# Side-chain swaps in a minibinder against an alpha-galactosidase CBM13 domain

A phenylalanine ends one strand of the target, the CBM13 domain-containing alpha-galactosidase from Actinomycetes, just ahead of a loop of prolines, aspartates and valines. The sequence used may represent a single domain.

Target sequence: MRNIGGSEQAAMVFPDVVVPDGGEHTLYLDYTVNGTRSFQVSVNGGPAAKVTVTDTGNTTPRTTSLPVTLKPGANTIRISNDTESAPDLDRISVS

Starting 63-residue minibinder: MNFRITEDLRRRIWILEVDGLEVEGPLEDDLSIIEKDFAEKFKGKFPEEDAAKLVEAFRRSRQ

Folding the sequences together gives this model.
Amino acid sequence: MRNIGGSEQAAMVFPDVVVPDGGEHTLYLDYTVNGTRSFQVSVNGGPAAKVTVTDTGNTTPRTTSLPVTLKPGANTIRISNDTESAPDLDRISVS
Amino acid sequence: MNFRITEDLRRRIWILEVDGLEVEGPLEDDLSIIEKDFAEKFKGKFPEEDAAKLVEAFRRSRQ
Repeated sequence: MRNIGGSEQAAMVFPDVVVPDGGEHTLYLDYTVNGTRSFQVSVNGGPAAKVTVTDTGNTTPRTTSLPVTLKPGANTIRISNDTESAPDLDRISVS
Repeated sequence: MNFRITEDLRRRIWILEVDGLEVEGPLEDDLSIIEKDFAEKFKGKFPEEDAAKLVEAFRRSRQ
């Protein structure tokens, strides 16, 4: 997904991330990037965590991960960047 | 239980993997349709205990 970042309207929201148990999970982000960019990740309206990644060219898919605390059932995960363009996001996964 | 849920923006699908078994469906389904789709796609494809946990978690999220 291109064009995440730079404004509030340029966020990507995943509103139905369903998990069977609450607690700590791992969120995986599959992306491409040229240079150094970051994702801001917010769960259920909580504080954003910043994930910074670096690569050359935007042709090789990469994966990064971070811990998130989720509730049982549906969770809302917001991927954004308030100040600049985020990396190109291909998909998210939770385990 | 080994569990992964994926939301794929390029294919516009979700993918649920449990212990090496995989089911998928469209991202833009209505929440009520998603609950029924999860239940039907779990049935006979996952251990029943794991499927029941996902269905119950899904029901809680709608309250």

All structures and binding effects were computed, and experiments might show otherwise. Each variant was made from, and compared with, the current lead. Swapped residues belong to the binder, and the partners they touched belong to the target.

## 1. Positions 4, 6 and 54

Arginine 4 to phenylalanine, threonine 6 to aspartate and leucine 54 to methionine were applied to a starting design that could not be placed reliably on the target. Predicted binding was weaker. Placement remained uncertain, so contacts offered no explanation.

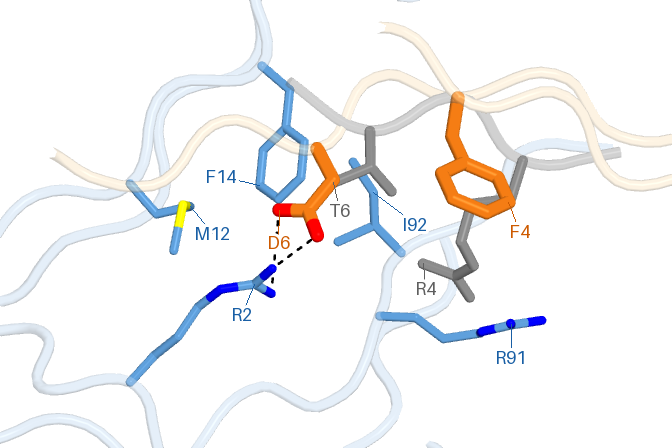
Arginine 4 to phenylalanine and threonine 6 to aspartate near target Phe14, Arg91 and Ile92 (blue), with old side chains (gray) overlaid on the new (orange). Only one of the repeated predictions is pictured each time, with dashes for its possible hydrogen bonds; the text follows the consensus of the predictions, so the two can differ.

## 2. Positions 8 and 31

Aspartate 8 to lysine and leucine 31 to glutamine likewise changed residues without defined partners. This was a poorer predicted binder, again with no dependable placement, and the starting design was retained.

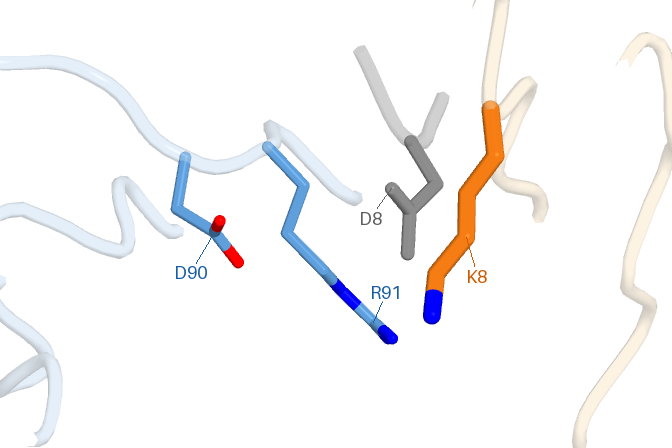
Aspartate 8 to lysine near target Asp90 and Arg91.

## 3. Positions 7, 58 and 62

Glutamate 7 to phenylalanine, phenylalanine 58 to leucine and arginine 62 to lysine entered the same unplaced design. Predicted binding was far stronger, making this the current lead. Phe7, on the binder's first strand, nestled against Phe14, Asp16, Val17 and Ile92, pairing backbones with Ile92. Leu58 met Val18, while Lys62 had no regular partner. The ring plausibly covered a largely hydrophobic patch, although its effect was not isolated.

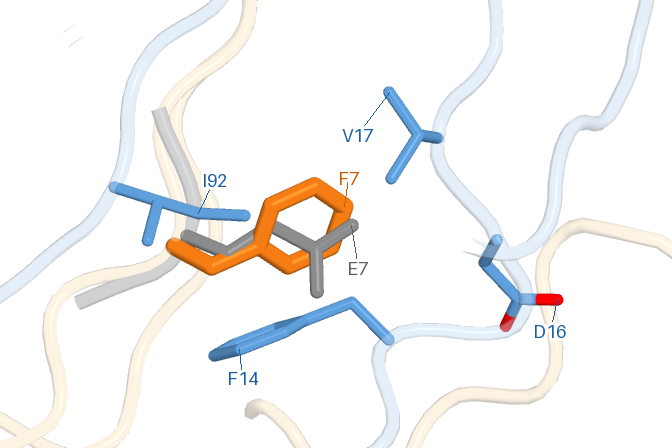
Glutamate 7 to phenylalanine among target Phe14, Asp16, Val17 and Ile92.

## 4. Positions 7 and 62

Phenylalanine 7 to glutamate replaced that ring, and lysine 62 to arginine changed the unengaged helical residue. The modelled interface deteriorated. Glu7 kept the backbone bond but packed only against Phe14, suggesting that the ring's broader coverage mattered.

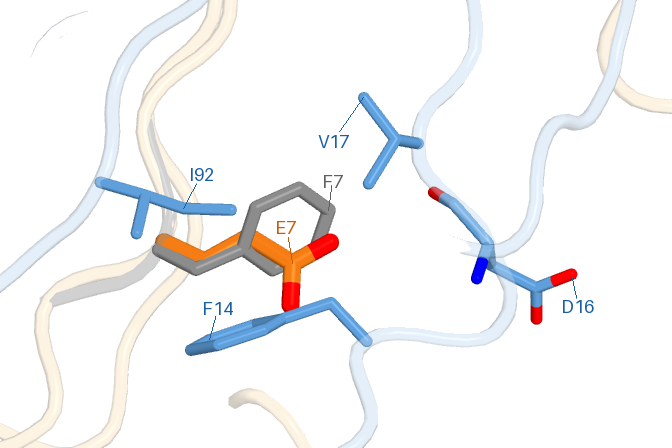
Phenylalanine 7 to glutamate among target Phe14, Asp16, Val17 and Ile92.

## 5. Positions 3 and 5

Phenylalanine 3 to threonine and isoleucine 5 to tyrosine altered the first strand, where Phe3 touched Val19 and Pro20, and Ile5 paired backbones with Val94. The swaps were predicted to weaken binding. Tyr5 kept the pairing and reached Val17 and Val18, but Thr3 only grazed the target and binder Lys53 left Pro20. Lost packing around that proline may have outweighed the gain.

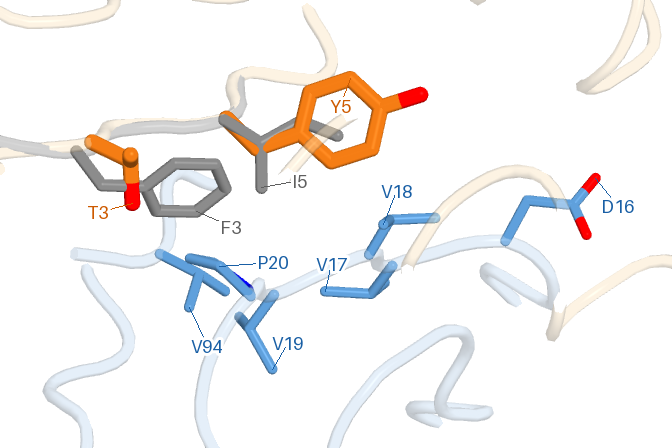
Isoleucine 5 to tyrosine and phenylalanine 3 to threonine beside target Val17 through Pro20 and Val94.

## 6. Position 32

Serine 32 to glycine changed a loop residue whose backbone hydrogen-bonded to Asp16. The modelled interface improved, and the swap was kept. Gly32 merely brushed Pro15 and Asp16, but binder Ile33 took over the bond and binder Leu31 moved from Asp16 to Phe14. Glycine's flexibility probably let the loop resettle.

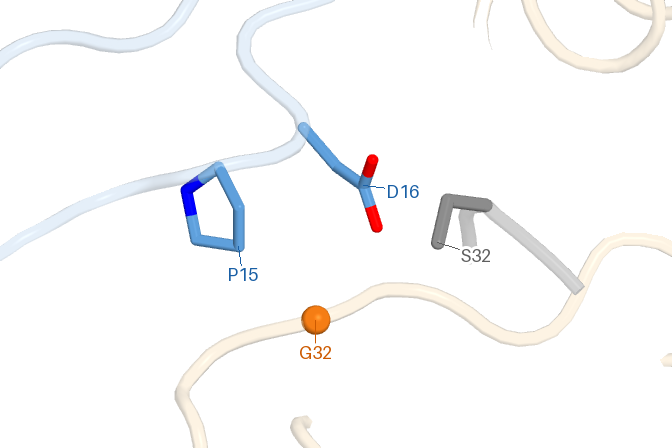
Serine 32 to glycine near target Pro15 and Asp16, with the old binder overlaid.

## 7. Position 62

Lysine 62 to asparagine replaced a residue that now formed a salt bridge with Asp16. Predicted binding was weaker. Asn62 found no lasting partner, presumably being too short and uncharged, and binder Ile33 lost its bond to Asp16.

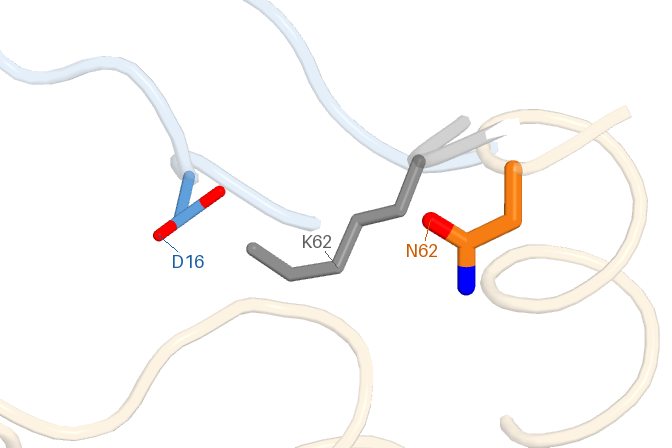
Lysine 62 to asparagine near target Asp16.

## 8. Positions 21 and 58

Leucine 21 to glutamate changed an unengaged strand residue, and leucine 58 to phenylalanine a helical one touching Asp16 and Val18. This better predicted binder became the current lead. Glu21 stayed unengaged, while Phe58 additionally reached Ala74. Binder Phe38, Ala57 and Ser61 met Val18, Pro72 and Gly73, respectively. The restored ring may have seated the helices more snugly, though Glu21 could have contributed.

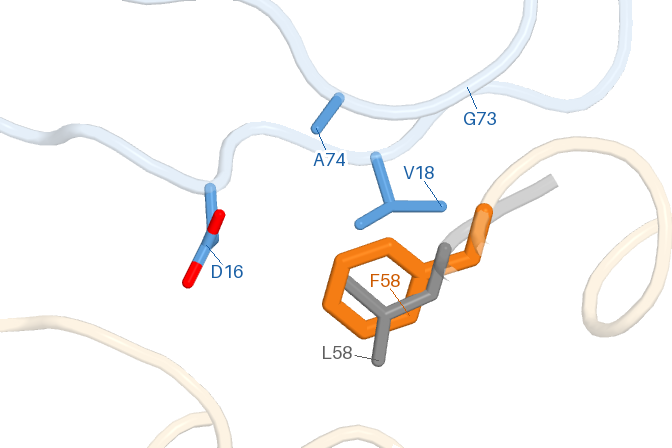
Leucine 58 to phenylalanine among target Asp16, Val18, Gly73 and Ala74.

## 9. Positions 4, 9 and 10

Arginine 4 to threonine, leucine 9 to asparagine and arginine 10 to lysine came together. Arg4 had touched Tyr28, Ser93 and Ser95; Leu9 had covered Met12, Phe14, Leu89 and Asp90; and Arg10 had a salt bridge to Asp90. Predicted binding was far weaker. Thr4 retained only Ser95, Asn9 left Phe14 and Leu89, and Lys10 lost the bridge. A polar amide probably suited Leu9's hydrophobic patch poorly, but any of the swaps could have been responsible.

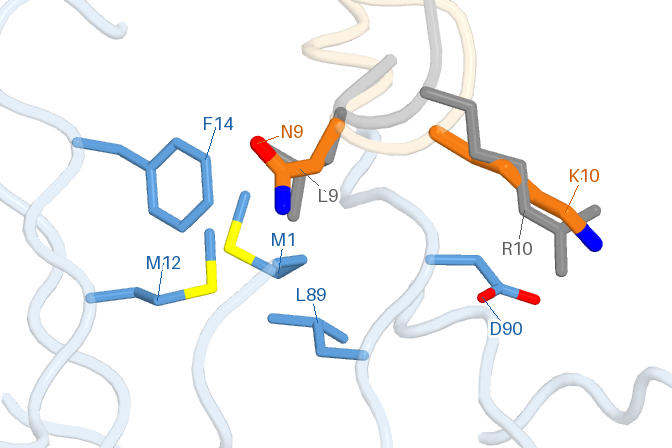
Leucine 9 to asparagine and arginine 10 to lysine near target Met12, Phe14, Leu89 and Asp90.

## 10. Positions 3 and 57

Phenylalanine 3 to asparagine removed the ring on Val19 and Pro20, while alanine 57 to proline changed a residue touching Pro72. The modelled interface deteriorated sharply. Asn3 made only glancing contact, and Pro57 lay against Val18 and Gly73. Proline, lacking a backbone amide hydrogen, may have distorted the second helix and compounded the lost packing.

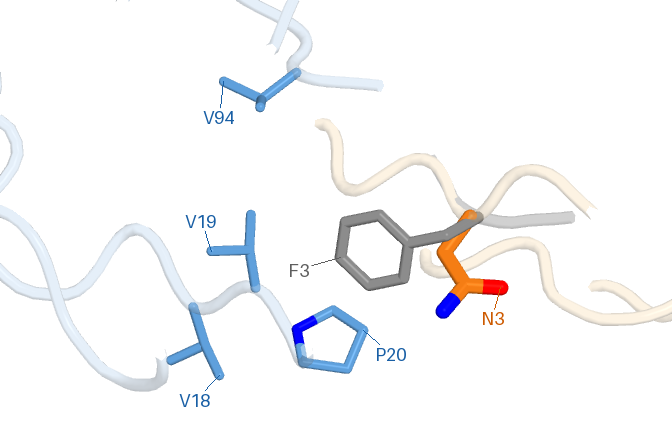
Phenylalanine 3 to asparagine near target Val18, Val19, Pro20 and Val94.

## 11. Positions 3 and 34

Phenylalanine 3 to glutamine replaced the same ring, alongside isoleucine 34 to serine at an unengaged loop position. The pair was predicted to strengthen binding and was carried forward. Gln3 touched Pro20 and hydrogen-bonded to the Val18 backbone, perhaps reaching where threonine and asparagine could not. Ser34 had no regular partner but may have acted indirectly.

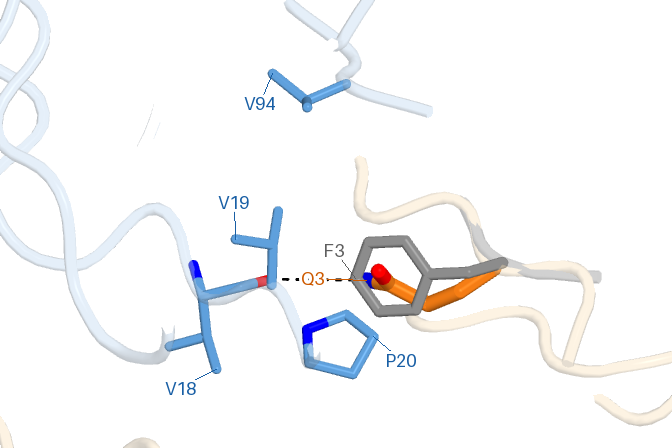
Phenylalanine 3 to glutamine near target Val18, Val19, Pro20 and Val94.

## 12. Position 8

Aspartate 8 to glutamate lengthened the salt-bridge partner of target Arg91. Predicted binding was essentially unchanged, and the current lead stood. Glu8 kept the bridge and added packing on Arg91, suggesting that either acid sufficed.

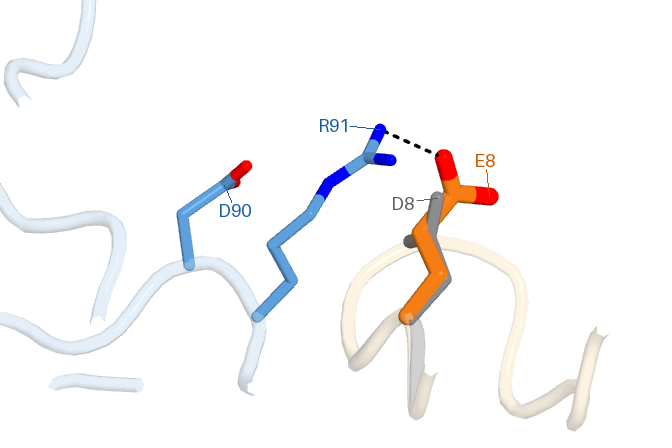
Aspartate 8 to glutamate beside target Asp90 and Arg91.

## 13. Position 4

Arginine 4 to asparagine shortened the side chain lying across Tyr28, Ser93 and Ser95. This comparable predicted binder was not adopted. Asn4 retained Ser95 and hydrogen-bonded to the Val94 backbone, possibly offsetting the lost packing.

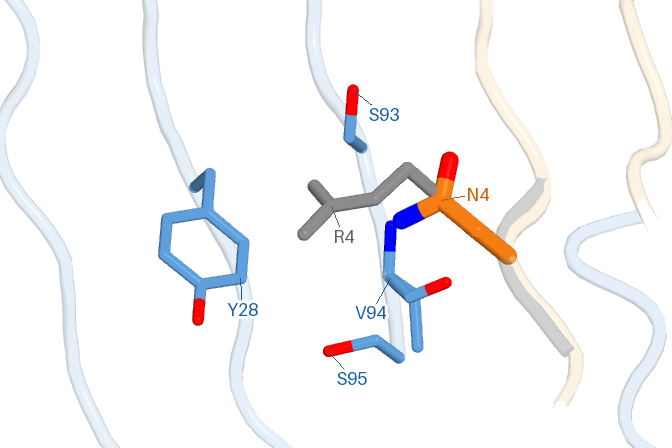
Arginine 4 to asparagine near target Tyr28, Ser93, Val94 and Ser95.

## 14. Positions 3 and 36

Glutamine 3 to phenylalanine replaced the residue bonded to Val18, and lysine 36 to glutamate reversed an unengaged charge on the first helix. Predicted binding stayed about level, and neither swap was kept. Phe3 regained Val19 alongside Pro20, while Glu36 remained free. Hydrophobic packing apparently could substitute for the hydrogen bond.

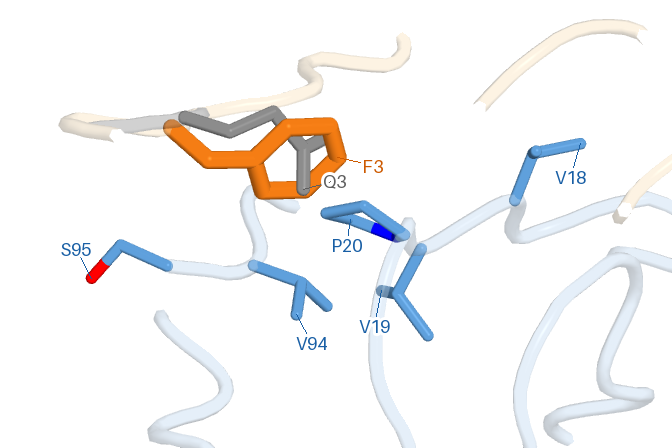
Glutamine 3 to phenylalanine near target Val18, Val19 and Pro20.

## 15. Positions 1 and 54

Methionine 1 to leucine and leucine 54 to tryptophan changed residues resting on Pro20. The modelled interface fared about the same, leaving the current lead in place. Trp54 spread across Val18, Val19 and Pro20, but Leu1 disengaged and binder Gln3 lost its hydrogen bond, so gains and losses may have cancelled.

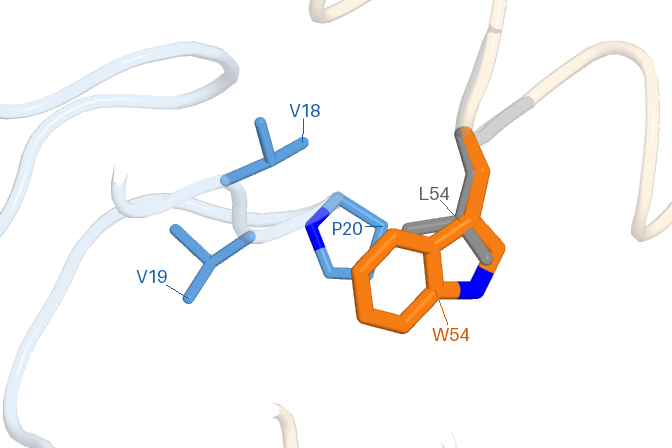
Leucine 54 to tryptophan beside target Val18, Val19 and Pro20.

## 16. Position 33

Isoleucine 33 to histidine altered the loop residue that held Asp16 through packing and a backbone hydrogen bond. This was a much poorer predicted binder. His33 kept neither interaction, and binder Leu31 lost contact with Met12. Isoleucine's branched, nonpolar side chain probably helped position the loop.

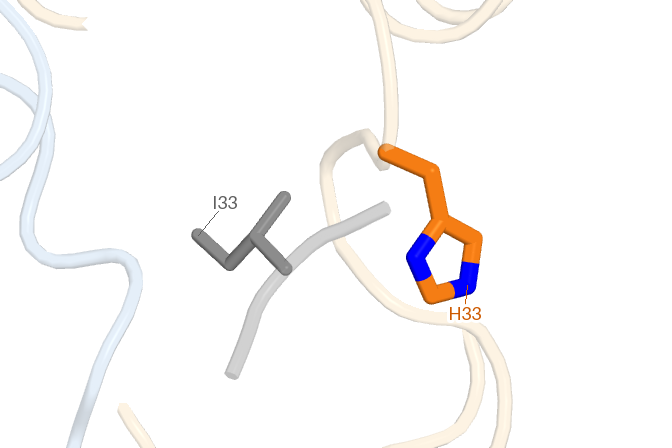
Isoleucine 33 to histidine, with the old binder overlaid and no target residue near enough to draw.

## 17. Positions 54 and 62

Leucine 54 to lysine changed a residue touching Pro20, and lysine 62 to methionine changed the salt-bridge partner of Asp16. The swaps were predicted to weaken binding greatly. Met62 only skimmed Asp16, and although Lys54 still met Pro20, binder Met1 and Lys53 no longer did. Both the lost bridge and a new charge beside a nonpolar surface were plausible causes.

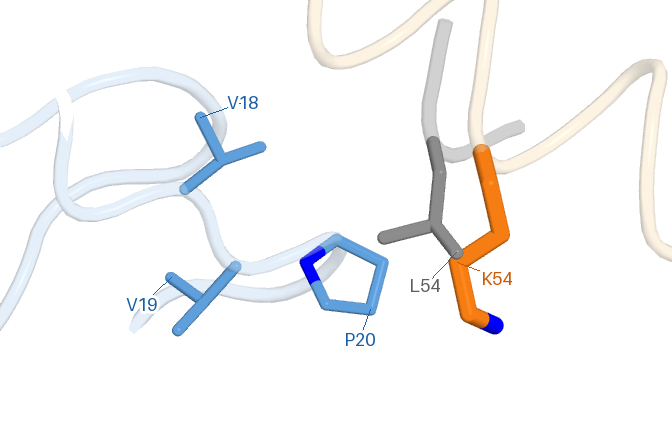
Leucine 54 to lysine beside target Val18, Val19 and Pro20.

## What the predictions favored

Variant 11 was the best overall, a far better predicted binder than the start, with a confidently modelled interface.

Final sequence: MNQRITFDLRRRIWILEVDGEEVEGPLEDDLGISEKDFAEKFKGKFPEEDAAKLVEAFRRSKQ

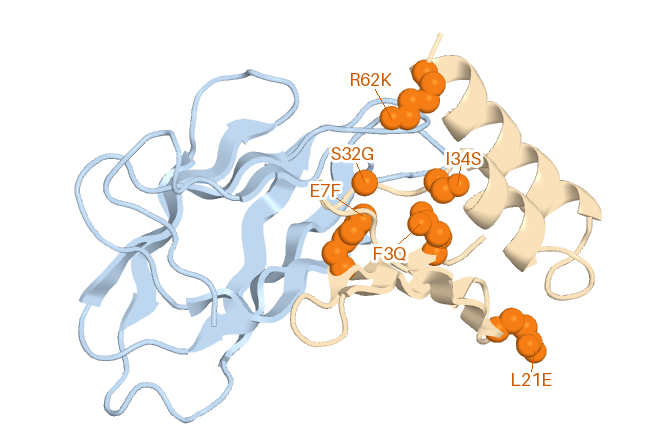
The final complex, with the target pale blue, the binder pale orange and side chains differing from the start as orange spheres.

The predictions favored backbone pairing of binder positions 5, 7 and 9 with target Val94, Ile92 and Asp90, with an aromatic ring at 7 and leucine at 9 covering the patch around target Phe14. Position 8 accepted either acid, position 4 arginine or asparagine, and position 3 glutamine or phenylalanine.

Target Asp16 was best served by lysine at binder position 62 and a loop carrying glycine at 32 and isoleucine at 33. Hydrophobic residues at 54 and 58 suited target Pro20 and Val18, respectively.

The clearest things to avoid were histidine at 33 and loss of the positive charge at 62. Combined swaps also argued, less directly, against polar residues at 7 and 9, short polar residues at 3, lysine at 54 and proline at 57.